A nanobody against a halobacterial output domain

The target is a Halobacterial output domain-containing protein from Halorussus, possibly a single domain of it.

Target sequence: MSEKQSAVRRKTLLTHELEADQTPSEGVVAAVSSASGTDPGAMEPLATSIDPDAVDALFADHYDGTARGTGLVQFSYAGYEVVVNGDGLVSVLDDS

Starting nanobody, numbered sequentially along the chain like the target: QVQLQESGGGLVQAGDSLRLSCAASGRTSNIFLMGWFRQAPGKEREFVAASSRNEMYADSVKGRFTISRNNAKNTVYLQMNSLKPEDTAVYYCVAVDSSGRFRYGGSGLDFYWGQGTQVTVSS

Modelled complex:
Amino acid sequence: MSEKQSAVRRKTLLTHELEADQTPSEGVVAAVSSASGTDPGAMEPLATSIDPDAVDALFADHYDGTARGTGLVQFSYAGYEVVVNGDGLVSVLDDS
Amino acid sequence: QVQLQESGGGLVQAGDSLRLSCAASGRTSNIFLMGWFRQAPGKEREFVAASSRNEMYADSVKGRFTISRNNAKNTVYLQMNSLKPEDTAVYYCVAVDSSGRFRYGGSGLDFYWGQGTQVTVSS
Repeated sequence: MSEKQSAVRRKTLLTHELEADQTPSEGVVAAVSSASGTDPGAMEPLATSIDPDAVDALFADHYDGTARGTGLVQFSYAGYEVVVNGDGLVSVLDDS
Repeated sequence: QVQLQESGGGLVQAGDSLRLSCAASGRTSNIFLMGWFRQAPGKEREFVAASSRNEMYADSVKGRFTISRNNAKNTVYLQMNSLKPEDTAVYYCVAVDSSGRFRYGGSGLDFYWGQGTQVTVSS
């Protein structure tokens, strides 16, 4: 069992890389589903925690190819802290 | 068909506050999101904050910056408190217009960008 130094300040449960045909909001649900072991259909709707259309608009790189840059948005969803990055990564954290 | 006018940038000291404003004009009825990105020299443009049904913030500014919106004036504001030298950048206003759909390969979102306003934070 290896010790992860970054886990001392917070726990990253998993990091999900968005698929080419997956929106950021779909990736958030998929990542939290994987972290929790809960089927996506049984999970609370993402919209109760954050506007999924806004997340998709801000972090989906599929319209004109213009780089919007990097950046992290962090919010609570289904009992987890979720981080969405402009580089196509979704991280699920357990806030301890 | 949407024009964005930023204002409020300037040179300040670390620890100071600034408030940016961005007013949208033109065909504004379908704007569902207004927000801010920034770009420092030699870096990629990065997300700062956005307002739609919710307010969203980049992790680096959460707790220090507050976004607000006056829908009657189609204006978004960014209150920047506890400014740091690393906040130095050109700040761009963005507005996102929906033609009614969010679909792959179909009708998409239109993004409108302001010209940018310089914020410089000296130590």

Every structure and outcome here is a computed prediction, and nothing has been measured.

The first mutant carries Met56→Trp in the nanobody's CDR2, and predicted affinity falls. In the starting design, which serves as the template, Met56 lies against a hydrophobic patch formed by target Ile50, Ala54, Leu58 and Val73. The mutant cannot be placed on the target with confidence. A rigid indole is probably too bulky for a space that a flexible methionine can fit, and the template keeps Met56.

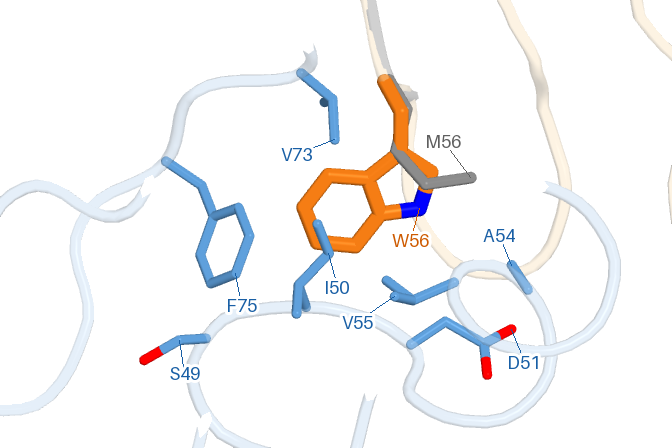
Met56→Trp overlaid on the template's pose near target Ile50, Ala54 and Val73, with the old side chain gray, the new one orange and target residues blue. In every panel, a dashed line is a polar contact in that particular model; the description keeps to bonds found in a majority of the models.

With Leu109→Gly in CDR3, predicted binding is essentially unchanged. The leucine rests on Ala57 in a target helix, while glycine makes no lasting contact. That small hydrophobic contact seems dispensable, but removing it gains nothing, so the edit is not kept.

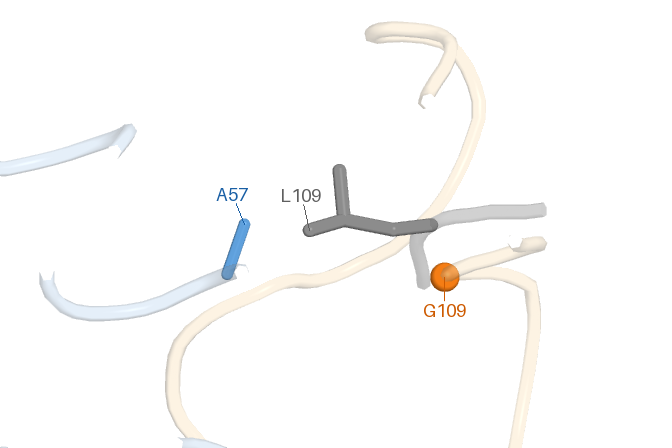
Leu109→Gly beside target Ala57.

Phe102→Arg, also in CDR3, leaves predicted affinity about where it was. Neither side chain engages the target consistently, which may be why an aromatic ring can give way to a positive charge. Elsewhere, nanobody Ser52 settles against target Asp51, to no evident benefit. The template stands.

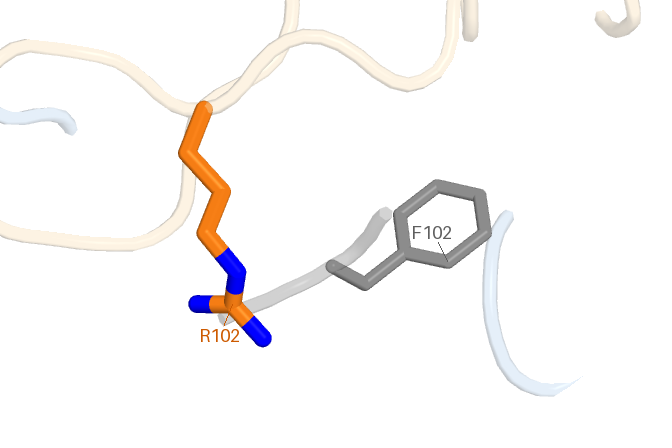
Phe102→Arg with the template overlaid on the mutant's pose, and no target residue near enough to draw.

The Met56→Leu mutant is about level with the template by the score. Leucine still touches target Ile50 and Ala54 but no longer reaches Leu58 or Val73, and the backbone hydrogen bond between nanobody Arg45 and target Thr70 drops out. The contacts would suggest a cost, yet none shows; an aliphatic residue of similar size apparently covers the patch well enough. Met56 stays.

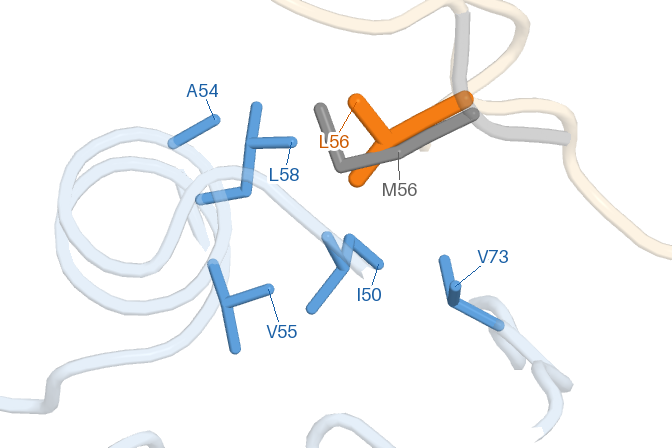
Met56→Leu among target Ile50, Ala54, Leu58 and Val73.

Leu109→Ile makes no real difference to the modelled interface. Isoleucine sits on target Ala57 just as leucine does. Taken with the glycine mutant, this suggests that little depends on this side chain, and the template retains leucine.

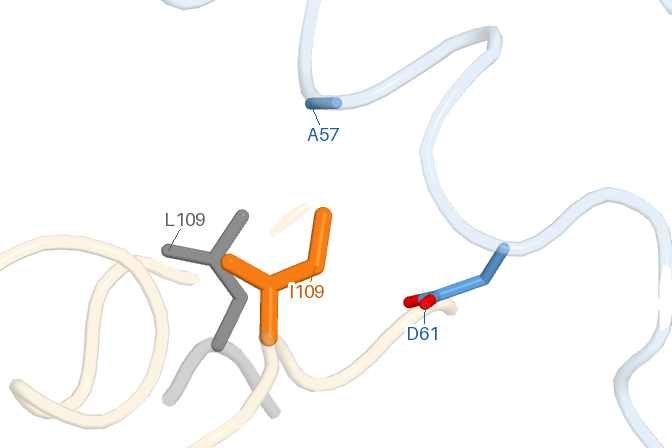
Leu109→Ile near target Ala57 and Asp61.

Combining Phe32→Tyr in CDR1 with Ser52→Pro in CDR2 is predicted to impair binding. In the template, Phe32 leans on target Asp53 and Ser52 hydrogen-bonds to target Asp51; the mutant has no reliable binding pose. Proline removes the serine hydroxyl and constrains the backbone, making it the likelier cause, although this mutant cannot separate the edits. Both are dropped.

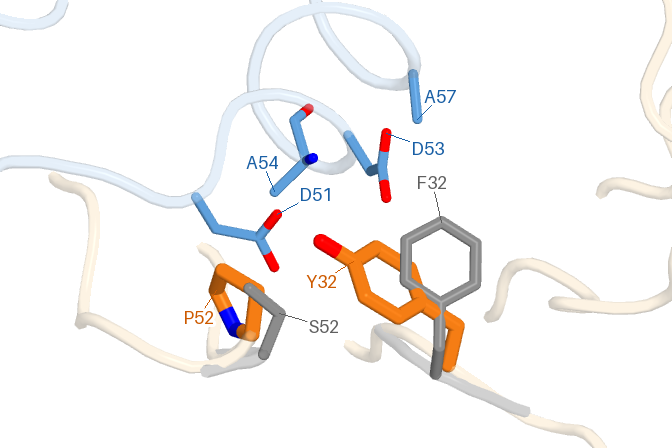
Phe32→Tyr and Ser52→Pro overlaid on the template's pose near target Asp51, Asp53, Ala54 and Ala57.

With Arg53→Pro in CDR2, predicted affinity falls sharply. The arginine lies against target Asp51, and with proline the model no longer settles on a clear complex. Proline has neither a long side chain to cover the aspartate nor a backbone NH to offer it, and it may also distort the loop. The edit is discarded.

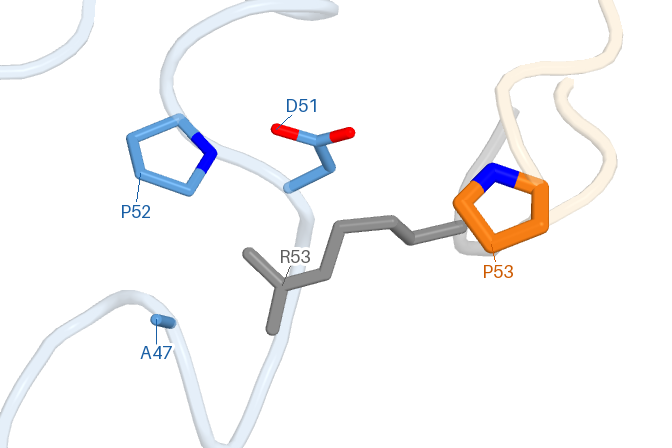
Arg53→Pro beside target Ala47, Asp51 and Pro52.

Tyr104→Leu in CDR3 is predicted to leave binding much the same. Neither residue makes a persistent contact with the target, so this part of the loop appears to lie outside the interface. The template is unchanged.

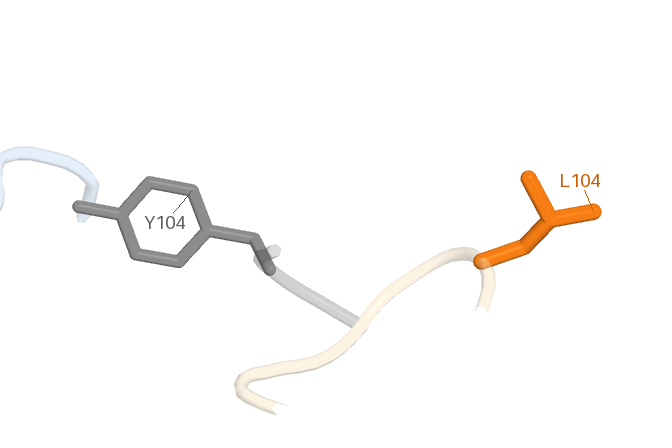
Tyr104→Leu with the template overlaid on the mutant's pose, and no target residue within drawing range.

The next mutant brings together Leu33→Ala in CDR1, Met56→Phe and Tyr104→Ser, and its predicted binding is much weaker. No dependable pose emerges. Nanobody Leu33 normally covers target Ala54 and Leu58, so alanine could leave a gap, while phenylalanine at 56 may crowd the same patch, as tryptophan seems to. Tyr104, away from the target, is a less likely cause, but the effects cannot be separated. None of the edits is kept.

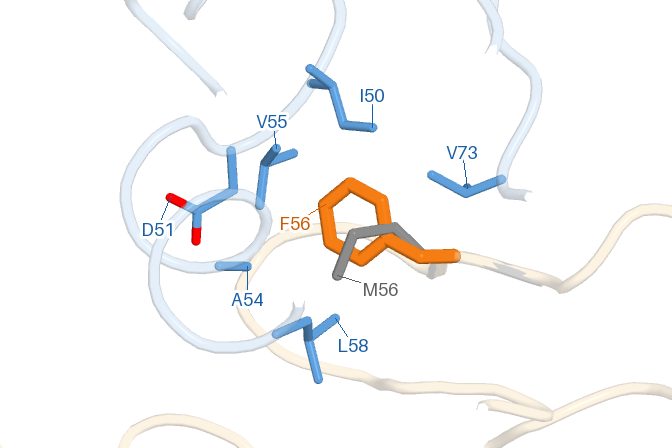
Met56→Phe overlaid on the template's pose among target Ile50, Ala54, Leu58 and Val73.

With Asn54→Met in CDR2, predicted affinity rises. The asparagine touches target Ile50 and hydrogen-bonds to the backbone of Asp51. Methionine gives up that bond and lies along target Ser49 and Ile50. A longer, nonpolar side chain probably suits the isoleucine well enough to outweigh the lost polar contact. This mutant becomes the template.

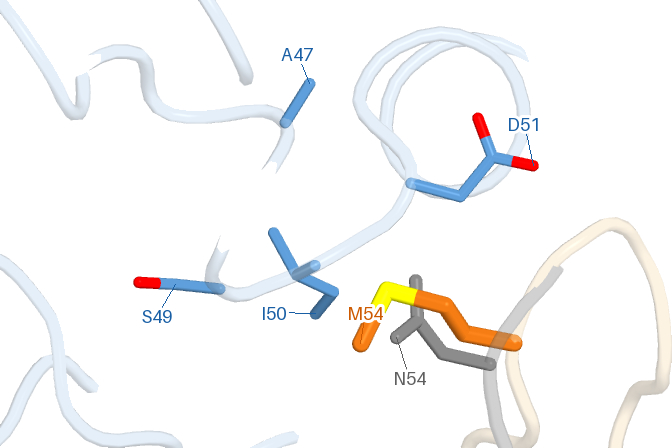
Asn54→Met beside target Ser49, Ile50 and Asp51.

Arg53→Trp leaves predicted affinity roughly steady. In the current template, Arg53 forms a salt bridge with target Asp51 and also bonds to it through its own backbone. Tryptophan loses the salt bridge but still hydrogen-bonds to Asp51 and spreads over both it and Ile50, while nanobody Met54 shifts from target Ser49 to Asp51. The positive charge is apparently replaceable, with added packing perhaps making up for it. The edit is not adopted on its own.

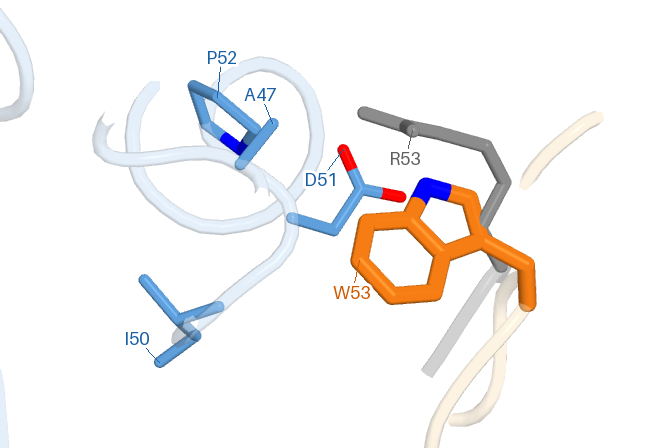
Arg53→Trp near target Ile50, Asp51 and Pro52.

When Arg53→Trp is paired with Asp59→Leu, also in CDR2, the modelled interface improves. Trp53 makes the same contacts as before, and since it is neutral alone, the gain points to Leu59, at least in this pairing. Aspartate and leucine both form a backbone-to-backbone hydrogen bond with Leu72 in a target strand, so the local contacts do not explain the difference. Removing a negative charge beside a hydrophobic residue, on an acidic target, may help. Nanobody Glu46 also picks up a contact with target Thr70. Both edits enter the template.

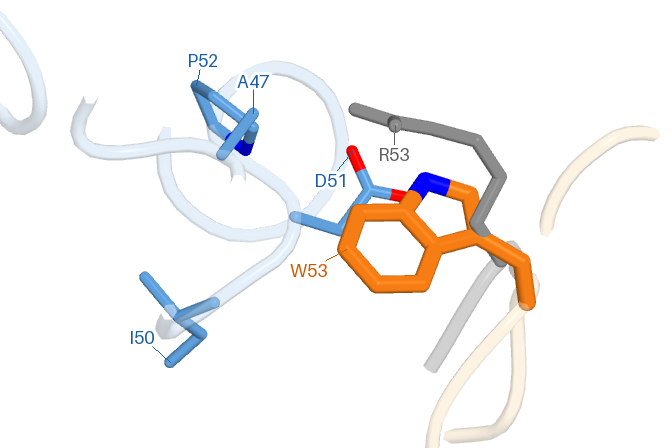
Arg53→Trp in the double mutant, near target Ile50, Asp51 and Pro52.

Met56→Ile is predicted to improve binding. In this template the methionine touches target Ile50, Ala54 and Leu58; isoleucine keeps Ile50 and Leu58 and exchanges Ala54 for Val73. Elsewhere, nanobody Phe37 gains a contact with target Arg68 and Glu46 leaves Thr70. A compact, β-branched side chain may fit more snugly between the target's helix and strand, though leucine was tried on an earlier template and cannot be compared directly. Ile56 is carried forward.

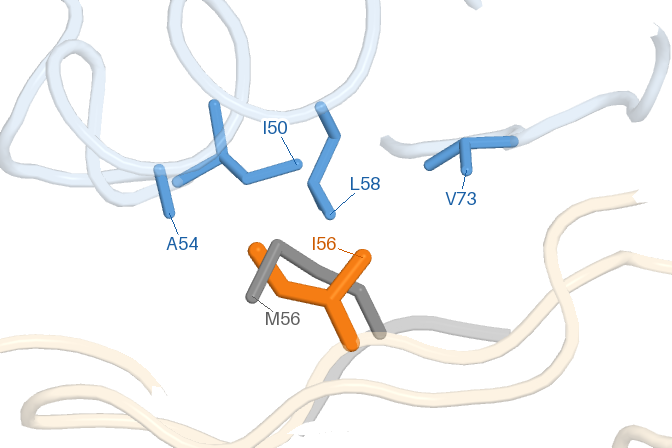
Met56→Ile among target Ile50, Ala54, Leu58 and Val73.

The mutant with Ile56→Val and the CDR3 edits Gly105→Thr and Phe111→Ile is far inferior by the score. Valine keeps target Ile50 and Val73 but falls short of Leu58. Nanobody Phe111 lies on target Ala57 and Arg68, whereas isoleucine makes no stable contact, and nanobody Leu59 stops packing against target Leu72. Position 105 stays off the target with either residue, though replacing glycine could alter the loop. Lost packing is a plausible cause, but no single edit can be blamed, and all are set aside.

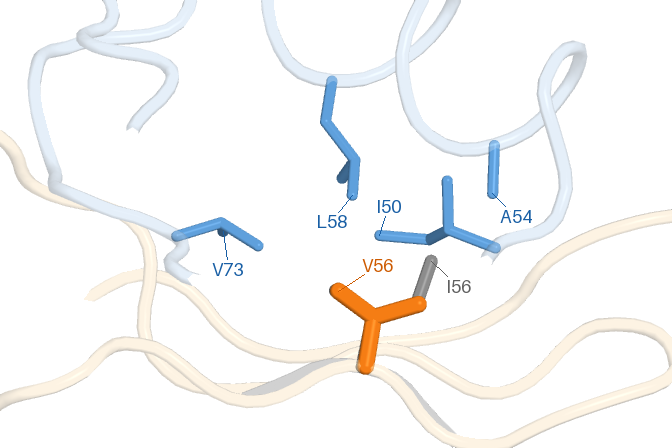
Ile56→Val among target Ile50, Ala54, Leu58 and Val73.

With Phe32→Tyr alone, predicted binding is neither stronger nor weaker to any clear degree. Tyrosine keeps the contact with target Asp53 and also touches and hydrogen-bonds to Asp51. The new bond may simply repay the cost of taking these polar groups out of water. This tolerance adds to the suspicion that Pro52 caused the earlier double mutant's decline. Phe32 remains.

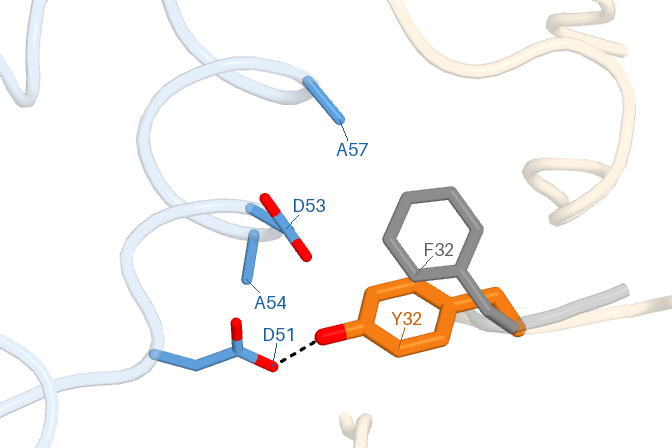
Phe32→Tyr near target Asp51, Asp53, Ala54 and Ala57.

Ala58→Leu in CDR2, together with Phe102→Leu and Phe111→Tyr in CDR3, gives stronger predicted binding. Nanobody Ala58 only grazes target Leu72, while leucine rests against both Gly71 and Leu72. Tyr111 keeps target Ala57, leaves Arg68, and reaches His62 and Thr66 in a target loop, hydrogen-bonding to His62 and the backbone of Ala57. Position 102 still has no consistent contact, and nanobody Phe37 loses target Arg68. Better cover of the strand and partners for the tyrosine hydroxyl could both contribute, but neither edit is tested alone. All three join the template.

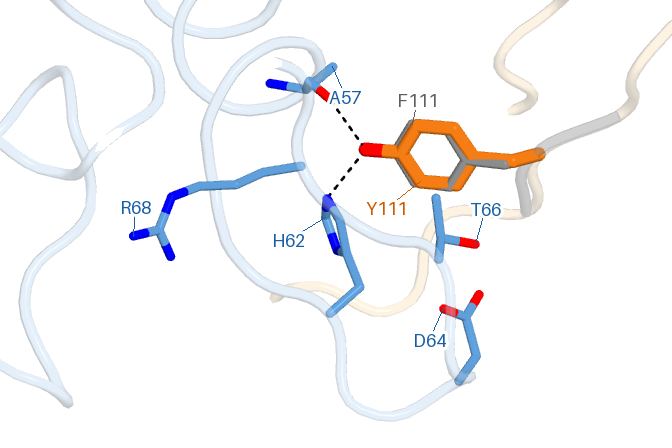
Phe111→Tyr near target Ala57, His62, Thr66 and Arg68.

With Ser52→Met, the modelled interface deteriorates severely. The serine hydrogen-bonds to target Asp51, and the methionine mutant has no convincing pose. Methionine cannot replace that hydroxyl and needs considerably more room. Together with the proline mutant, this suggests a need for a small hydrogen-bond donor here, and Ser52 is retained.

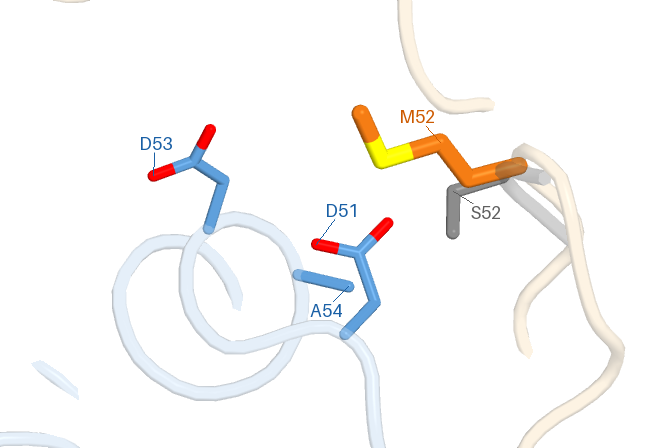
Ser52→Met beside target Asp51, Asp53 and Ala54.

The best design overall is therefore the template carrying Arg53→Trp, Asn54→Met, Met56→Ile, Ala58→Leu, Asp59→Leu, Phe102→Leu and Phe111→Tyr. It is far superior to the starting nanobody by the score, and its interface is predicted with confidence.

Final sequence: QVQLQESGGGLVQAGDSLRLSCAASGRTSNIFLMGWFRQAPGKEREFVAASSWMEIYLLSVKGRFTISRNNAKNTVYLQMNSLKPEDTAVYYCVAVDSSGRLRYGGSGLDYYWGQGTQVTVSS

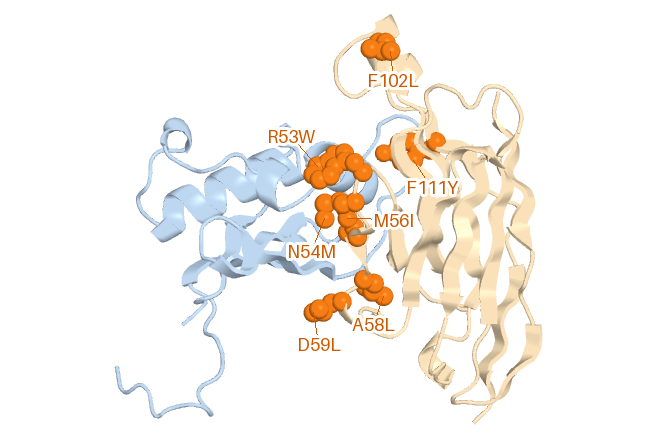
The whole final complex, with the target pale blue, the nanobody pale orange and the side chains that differ from the start as orange spheres.

Against this target, the predictions favor a largely hydrophobic CDR2 with a polar anchor. Target Leu58 is surrounded by nanobody Leu33, Phe37, Phe47, Ala50 and Ile56, and position 56, which also meets target Ile50 and Val73, does best with a medium-sized aliphatic side chain. Target Asp51 is best met by a small hydroxyl at nanobody position 52, with tryptophan or arginine at 53, while neighboring Ile50 favors methionine over asparagine at 54. Along target Thr70 to Leu72, the backbones of nanobody Arg45, Phe47 and Leu59 supply hydrogen bonds, and the best design has leucines at 58 and 59 covering the strand. It also has an aromatic ring at 111, whose hydroxyl can find partners around target Ala57 and His62.

The predictions argue against proline at nanobody position 53, methionine or probably proline at 52, and large rings at 56. Smaller side chains at 33, 56 and 111 are suspect, though they appear only in combined mutants. Positions 102, 104 and 109 tolerate the single edits tried and seem to contribute little.